Changes to a helical minibinder against a Miniimonas nuclear transport factor 2 family protein

The surface covered by the binder ran across a short helix, several strands and the neighbouring loops of the target, a nuclear transport factor 2 family protein from Miniimonas. It was largely aliphatic, with scattered polar and charged groups. The binder's first helix supplied most of the contacts, and its second helix lay against one target loop.

Target sequence: MIEPSGTASLHEAESAFQVAFRTGDVVALEEILHPDVRYVGPDGITVDRAADLAARRSGVLVLDEVVELDREVQVFGPVGVSRVLLHLAGSVSGQPIDATLIYTRTWQWVEGRWIVVAAHASLGAVGSQVQAA

Starting binder: NEEDEREREKERRKRMIRQMFALFAFNFWQALAVIYARKEEADDEDDEELEELEELEEELEEAFAEMAREFRRMLREVEEEQ

Folding the sequences together gives this model.
């Protein structure tokens, strides 16, 4: 049974993406990412699917912790948007990293599943905004 | 008290420095992503392109390592302030 498009299934898709993201699961990522997806990083540089998957296979980024601090999903018919605030700890080429990022993902409901068609990351201000005071 | 405020300010400054470094690290990782994708698609007859890509990769890794040392120095300076 294919689940209908809706906020519950988008929540499930976002969670599955984060597992693949955290573990570097290239096979899962390739299935979730649209072939023509474009990812824009915090510096404004655009990366296509081939480059994202190649970077994942390289092992240069290693994530030890991915902690979700906030999540919002919105569904507009066959289009979904998820925004997550993530605290990441790990390394890039062996250099420790520790940062909070906001990821916005645009999803399309196609043949009974959500596929990511666009994504963007920016720096999060967890120390100044998440605490509300 | 004043000691507690100084400690909170130091922690805020260190968090900012760590976030700035993470931005550089993700930028570096994205630059490598393009290089790795090009190396995976390189034709066997295109040895010169592979060599150029490997030289660029090495230059980026050297620059990143130097930047990482600078950020660690910045963090130490904040920790050692009175």
């Amino acid at each position: 049974m294919i689940e209908p498009s809706g906020t519950a299934s988008l929540h499930e898709a976002e969670s599955a993406f984060q597992v693949a993201f955290r573990t570097g699961d290239v096979v899962a990522l390739e299935e979730i990412l649209h072939p023509d997806v474009r990812y824009v990083g915090p510096d404004g540089i655009t990366v296509d699917r081939a480059a994202d998957l190649a970077a994942r296979r390289s092992g240069v980024l290693v994530l030890d912790e991915v902690v979700e601090l906030d999540r919002e999903v919105q569904v507009f018919g066959p289009v979904g948007v998820s925004r997550v605030l993530l605290h990441l700890a790990g390394s890039v080429s062996g250099q420790p990293i520790d940062a909070t990022l906001i990821y916005t993902r645009t999803w399309q409901w196609v043949e009974g599943r959500w596929i990511v068609v666009a994504a963007h990351a920016s720096l999060g201000a967890v120390g100044s905004q998440v605490q509300a005071a | 008290n004043e000691e507690d405020e100084r400690e909170r300010e130091k922690e805020r400054r260190k968090r900012m420095i760590r976030q700035m470094f993470a931005l550089f690290a993700f930028n570096f990782w994205q630059a490598l992503a393009v290089i790795y994708a090009r190396k995976e698609e390189a034709d066997d007859e295109d040895d010169e392109e592979l060599e150029e890509l490997e030289e660029l990769e090495e230059e980026l890794e050297e620059a990143f390592a130097e930047m990482a040392r600078e950020f660690r120095r910045m963090l130490r300076e904040v920790e050692e302030e009175q």

All structures were computed, and each effect on binding was judged from a predicted interface, not measured. Each mutant was built on and compared with the baseline, the best design up to that point.

The first mutant was F21Y, at a first-helix phenylalanine that rested against target Q95 and I97. With F21Y, the binder was predicted to grip the target far worse. The tyrosine hydrogen-bonded to the backbone of target P96 and touched P96 and I97, but left Q95. Accommodating the hydroxyl may have displaced the ring, at a cost the new bond did not repay.

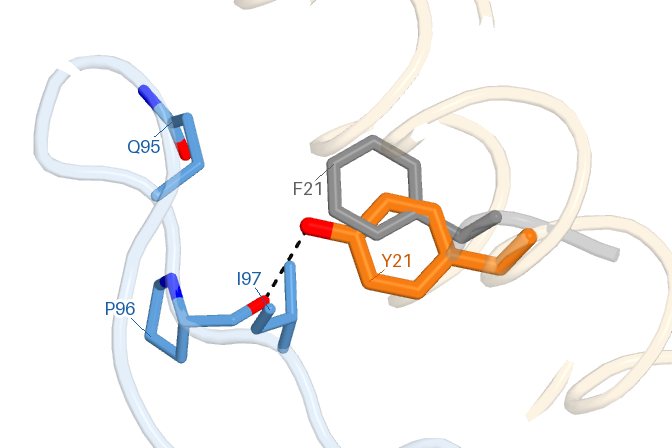
F21Y beside target Q95, P96 and I97, with the old side chain gray, the new one orange and target residues blue. Here and below, any dashes link polar atoms that lie close in one sampled model; the text follows the consensus of the predictions, so the two can differ.

W29Y changed a first-helix tryptophan that lay against target A55, R56, V60 and L61. By the model's reckoning, this mutant was a stronger binder, and it became the baseline. Tyrosine kept the nonpolar contacts with target A55, V60 and L61 and hydrogen-bonded to the R56 backbone, while binder Q19 reached target A99. The smaller ring probably suited a greasy patch edged by backbone polar groups.

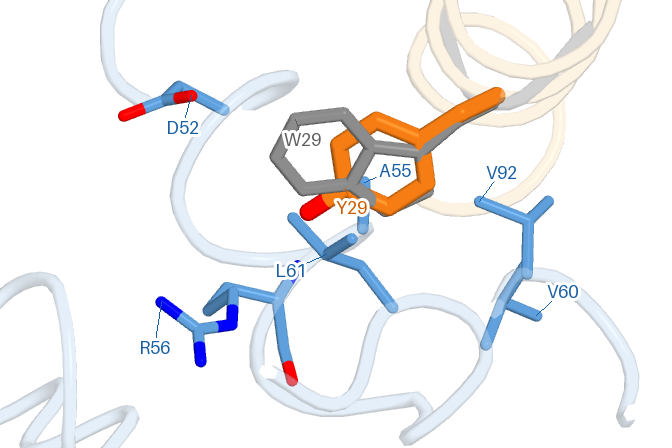
W29Y among target A55, R56, V60 and L61.

R12E/A25G changed two first-helix residues: R12 had no lasting target contact, and A25 sat against target V92. The predicted effect on binding was a reduction. Binder E12 reached target Q129, while G25 only grazed V92. Glycine removes a methyl group and loosens a helix, a plausible cause, though the charge reversal could also have contributed.

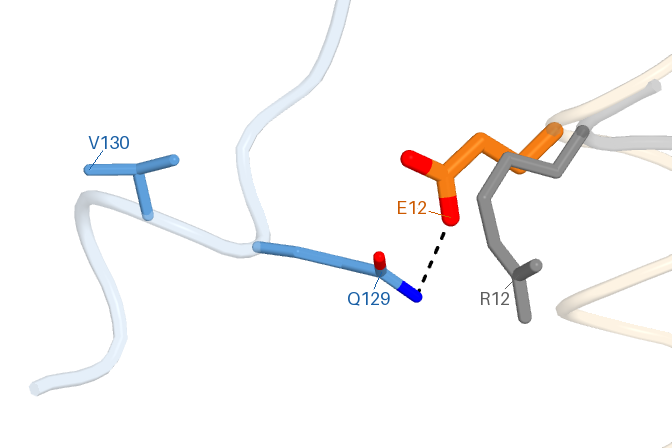
R12E near target Q129 and V130.

Y36V replaced a first-helix ring that spanned target A54, S58 and V60. The mutant was computed to be a probably weaker binder. Valine touched only target A54. Binder Y29 gained contact with target V92 but lost its backbone bond, and the links from binder Q19 to target A99 and binder E61 to target S93 disappeared. A short, beta-branched side chain may have covered this site poorly and disturbed the helix.

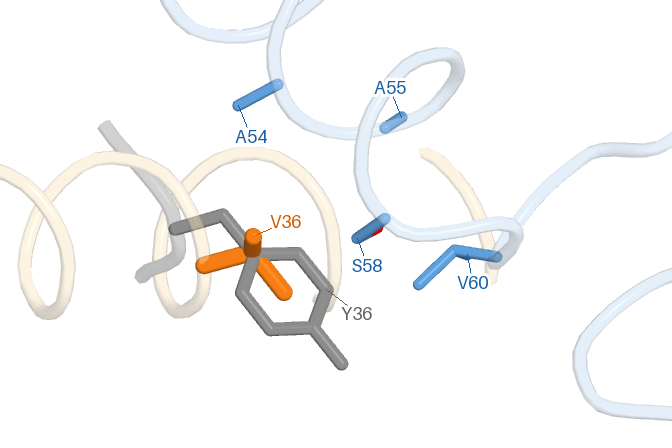
Y36V beside target A54, A55, S58 and V60.

F21L/Y29V removed two rings, F21 from target Q95 and Y29 from target A55, R56, V60 and L61. For this pair, the model expected binding to fall. Binder L21 merely brushed target P96, V29 touched V60 and V92 with no backbone bond, and binder E61 again let go of target S93. The smaller side chains probably left surface uncovered, but their separate costs were unknown.

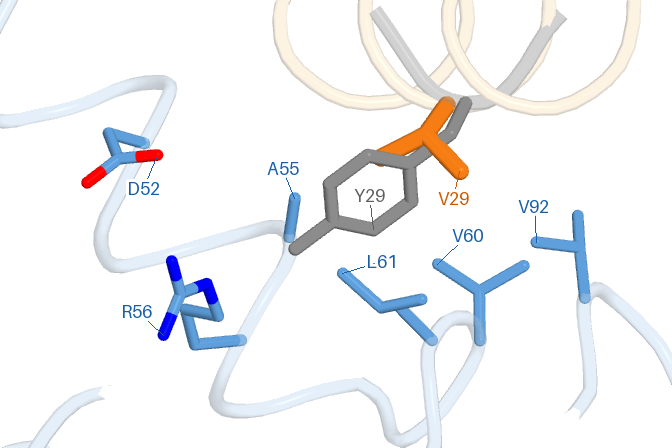
Y29V among target A55, R56, V60, L61 and V92.

A68M enlarged a second-helix alanine that sat against target Q95. I called it a loser for predicted binding, by a wide margin. Methionine still touched Q95, but binder F21 lost that same residue, Q19 lost target A99, and E61 lost target S93. The extra bulk may have pushed the binder off this loop.

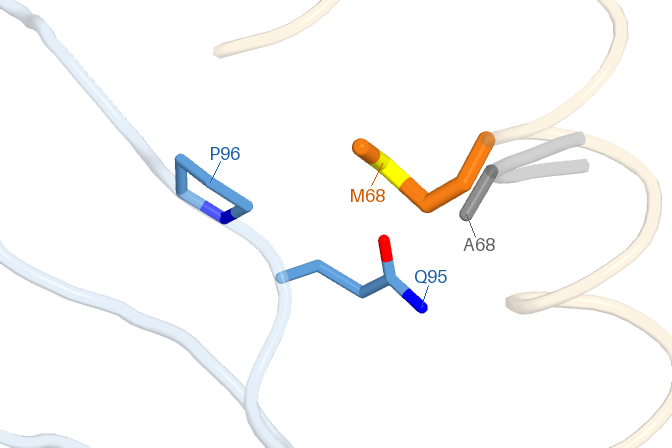
A68M next to target Q95 and P96.

Q30Y/E40W put large rings on the first helix, where Q30 had touched target V47, and E40 had rested on target A54 and formed a salt bridge with R57. With these changes, the binder was predicted to hold the target less well. Binder Y30 kept V47 and both packed against and hydrogen-bonded to target Y39, but W40 found no stable partner. Losing the salt bridge was a likely cost, although neither change was tested alone.

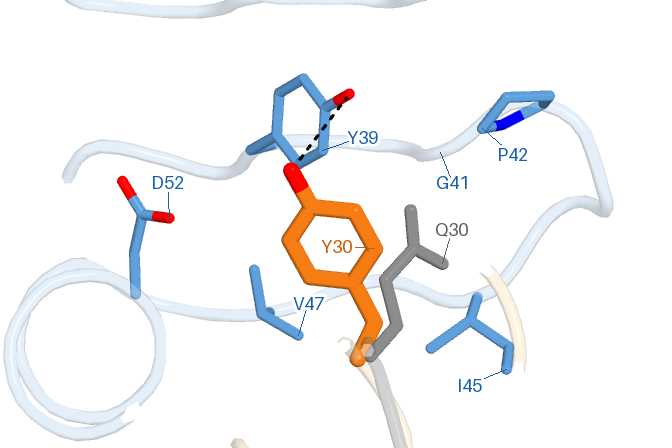
Q30Y near target Y39, I45 and V47.

Q30S/V34K changed residues a helical turn apart: Q30 lay on target V47, and V34 just skimmed target A51. The model reckoned this mutant a stronger binder, so the baseline became W29Y/Q30S/V34K. Serine hydrogen-bonded to target D43 and touched I45, and lysine bonded to the T46 backbone. Binder N27 also bonded to target D43, and F26 traded target L88 for P42. Hydrogen-bond donors plausibly suited this acidic loop and strand, but the credit belonged to the pair.

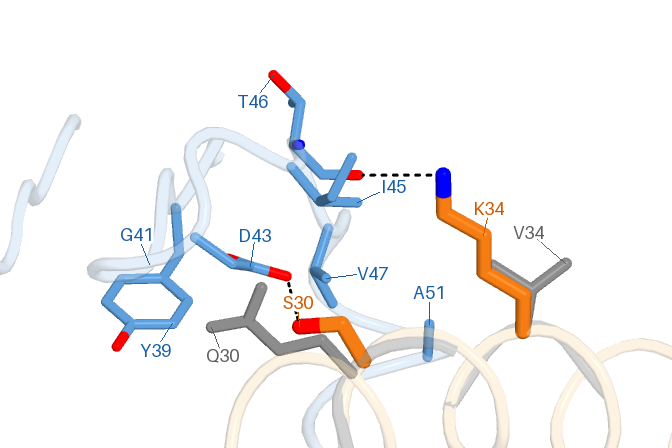
Q30S/V34K beside target D43, I45, T46, V47 and A51.

R72K changed a second-helix arginine that hydrogen-bonded to target Q95. Judged against the baseline, the computed effect on binding was neutral, and arginine stayed. Lysine bonded to the same glutamine, suggesting that either long donor could serve.

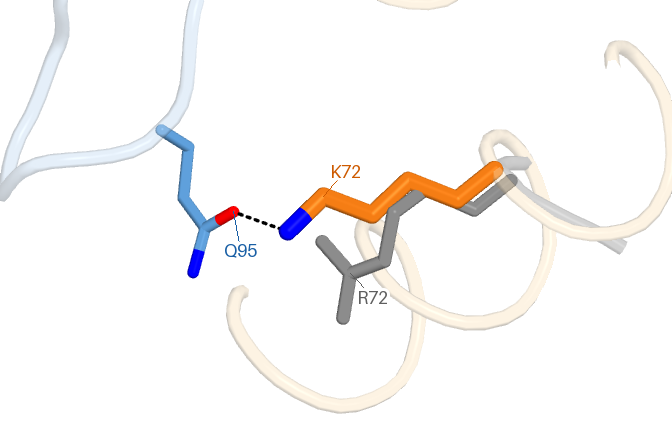
R72K beside target Q95.

E11Q removed a charge early in the first helix, at a residue with no persistent target contact. The prediction marked it as a probably neutral change. Glutamine was equally unengaged, as might be expected away from the interface. Binder R18 and F21 picked up target D98 and I97, respectively, without evident benefit.

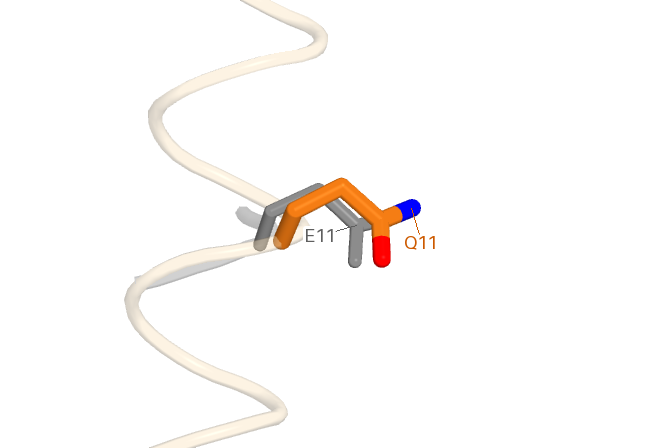
E11Q, with no target residue close enough to be drawn.

Y29W/S30Q restored two starting residues while keeping K34. Binder Y29 had touched target A55, V60 and L61, and S30 had engaged D43 and I45. For this mutant, the model expected binding to drop. Tryptophan covered the same patch plus target R56, and glutamine moved to V47. Binder L23, F26 and N27 also lost contacts with the target's P42–D43 loop. That loosening may have mattered, but so may the return of tryptophan, which had already compared poorly with tyrosine.

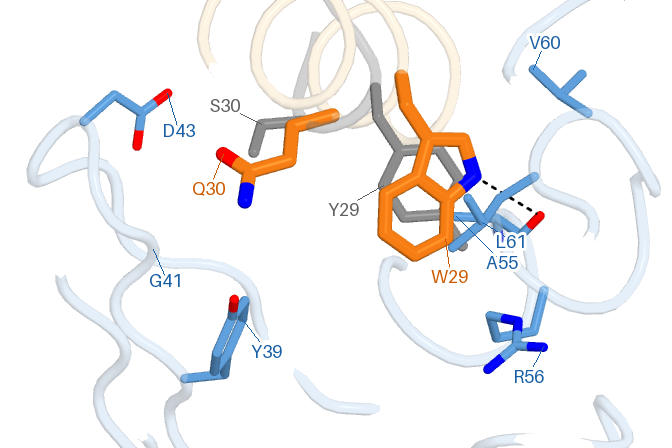
Y29W/S30Q near target D43, A55, R56, V60 and L61.

Q19R changed a first-helix glutamine that bonded to the backbone of target T100 and touched L123. I rated it neutral for predicted binding. Arginine kept L123 and bonded to the target G124 backbone instead, so one backbone partner apparently substituted for another.

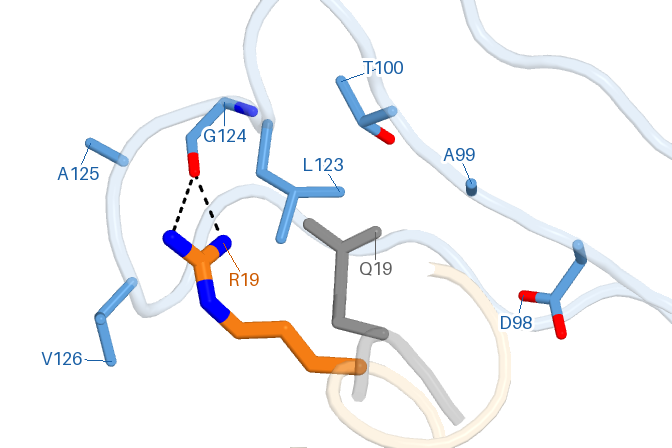
Q19R among target T100, L123 and G124.

R12L/N27D changed the unengaged R12 along with N27, which touched and hydrogen-bonded to target D43. With both, the modelled grip on the target was about the same. Binder L12 grazed target V126, and L23 gained L123. Binder D27 lost the hydrogen bond and put a negative charge beside target D43. That should be unfavorable, and the contacts did not clearly explain why it was tolerated.

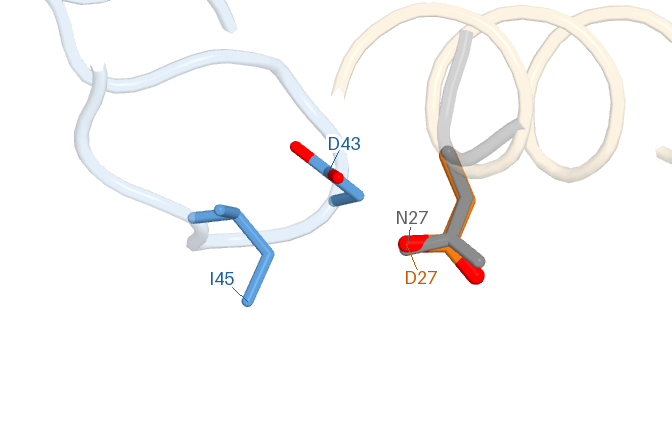
N27D beside target D43 and I45.

Y36L returned to the ring lying across target A54, S58 and V60. By the model's estimate, the mutant bound as well as the baseline. Leucine made only glancing contact with target A54, A55 and S58, so the ring's broad coverage seemed dispensable. Leucine is longer than valine and better suited to a helix, which may explain their different outcomes, though the baselines also differed.

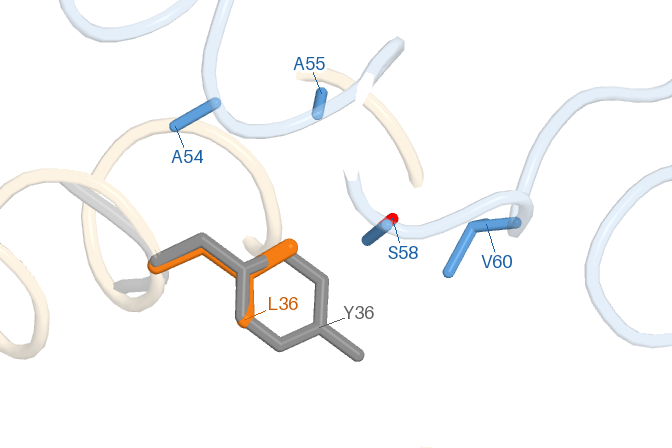
Y36L beside target A54, A55, S58 and V60.

S30M replaced the serine that bonded to target D43 and touched I45. The predicted effect on binding was neutral. Methionine gave up the bond but lay against target Y39, I45 and V47. Binder F26 shifted from target P42 back to L88, and K34 gained V47. Nonpolar packing perhaps made up for the polar contact.

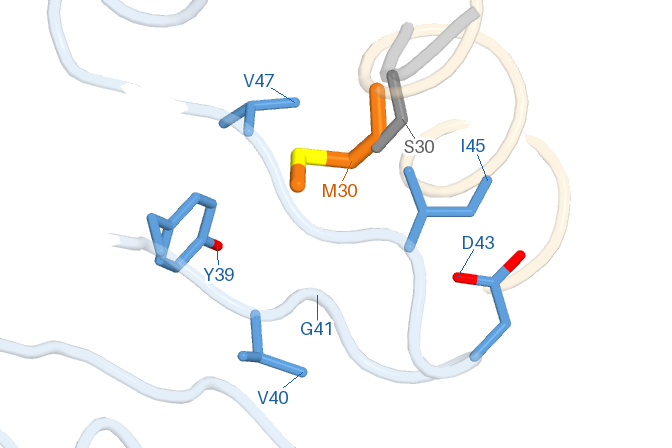
S30M among target Y39, D43, I45 and V47.

Q19M/A33G changed Q19, with its contacts to the target T100 backbone and L123, and first-helix A33, which sat on target A51. The computed verdict was a probably neutral change. Methionine kept only L123, and glycine lightly touched target A51, A54 and A55. Binder S30 lost target D43 and I45, while Y29 gained target R56 and A37 gained A50. Those gains may have offset the losses, though the contacts gave no clear explanation.

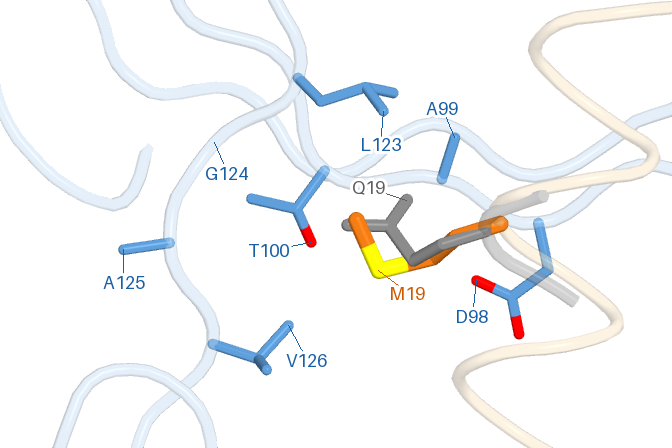
Q19M among target T100, L123 and G124.

S30N offered a small amide in place of the serine at target D43 and I45. For S30N, the model expected binding to hold. Asparagine kept the bond to target D43 and touched V47 instead of I45, apparently doing much the same job.

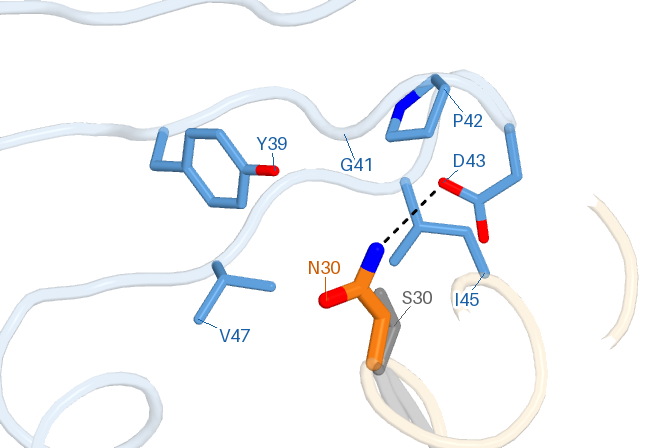
S30N near target D43, I45 and V47.

A37K/E61A changed first-helix A37, which touched target A51, and second-helix E61, which bonded to target S93. I judged the pair neutral for predicted binding. Lysine lay along target D48, A50 and A51 and formed a salt bridge with D48, while binder A61 had no regular contact. The gain and loss may have cancelled, or both may have been minor.

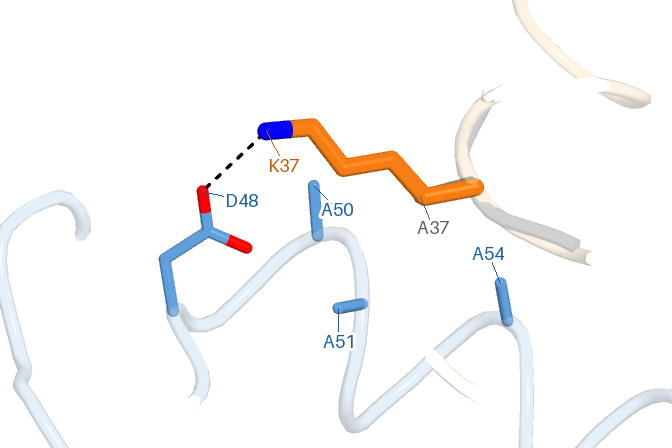
A37K beside target D48, A50 and A51.

The best design overall was W29Y/Q30S/V34K, which was predicted to bind better than the start and had a confidently modelled interface.

Final binder: NEEDEREREKERRKRMIRQMFALFAFNFYSALAKIYARKEEADDEDDEELEELEELEEELEEAFAEMAREFRRMLREVEEEQ

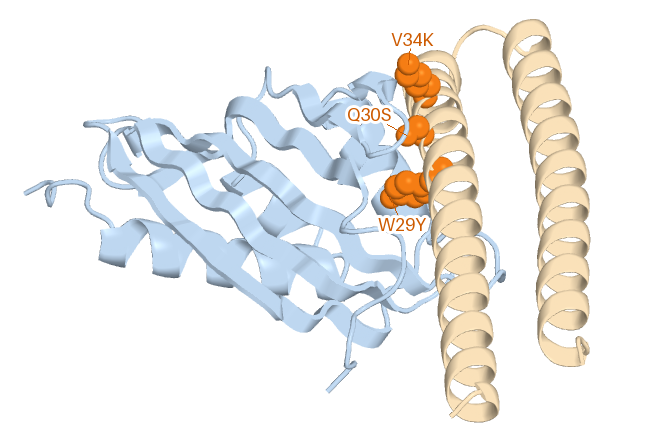
The final complex, with the target pale blue, the binder pale orange and side chains that differ from the start as orange spheres.

The predictions favored a nonpolar face with hydrogen-bond donors along its edge. Binder position 29 did best as tyrosine, against target A55, V60 and L61. Binder F26 on target P42, I97 and L101, and F28 and F64 on V92 and S93, supplied further aromatic packing but were never varied. Near target D43 and T46, the predictions favored S30 together with K34, and asparagine or methionine served equally at 30. Binder position 36 accepted tyrosine or leucine, 72 took arginine or lysine, and 19 tolerated several long side chains.

The target's Q95 loop appeared least forgiving, favoring phenylalanine at binder 21 and a small alanine at 68. The clearest changes to avoid were F21Y and A68M, followed by Y36V. On weaker evidence from paired changes, the predictions also argued against glycine at binder 25, valine at 29 and giving up the salt bridge between binder E40 and target R57.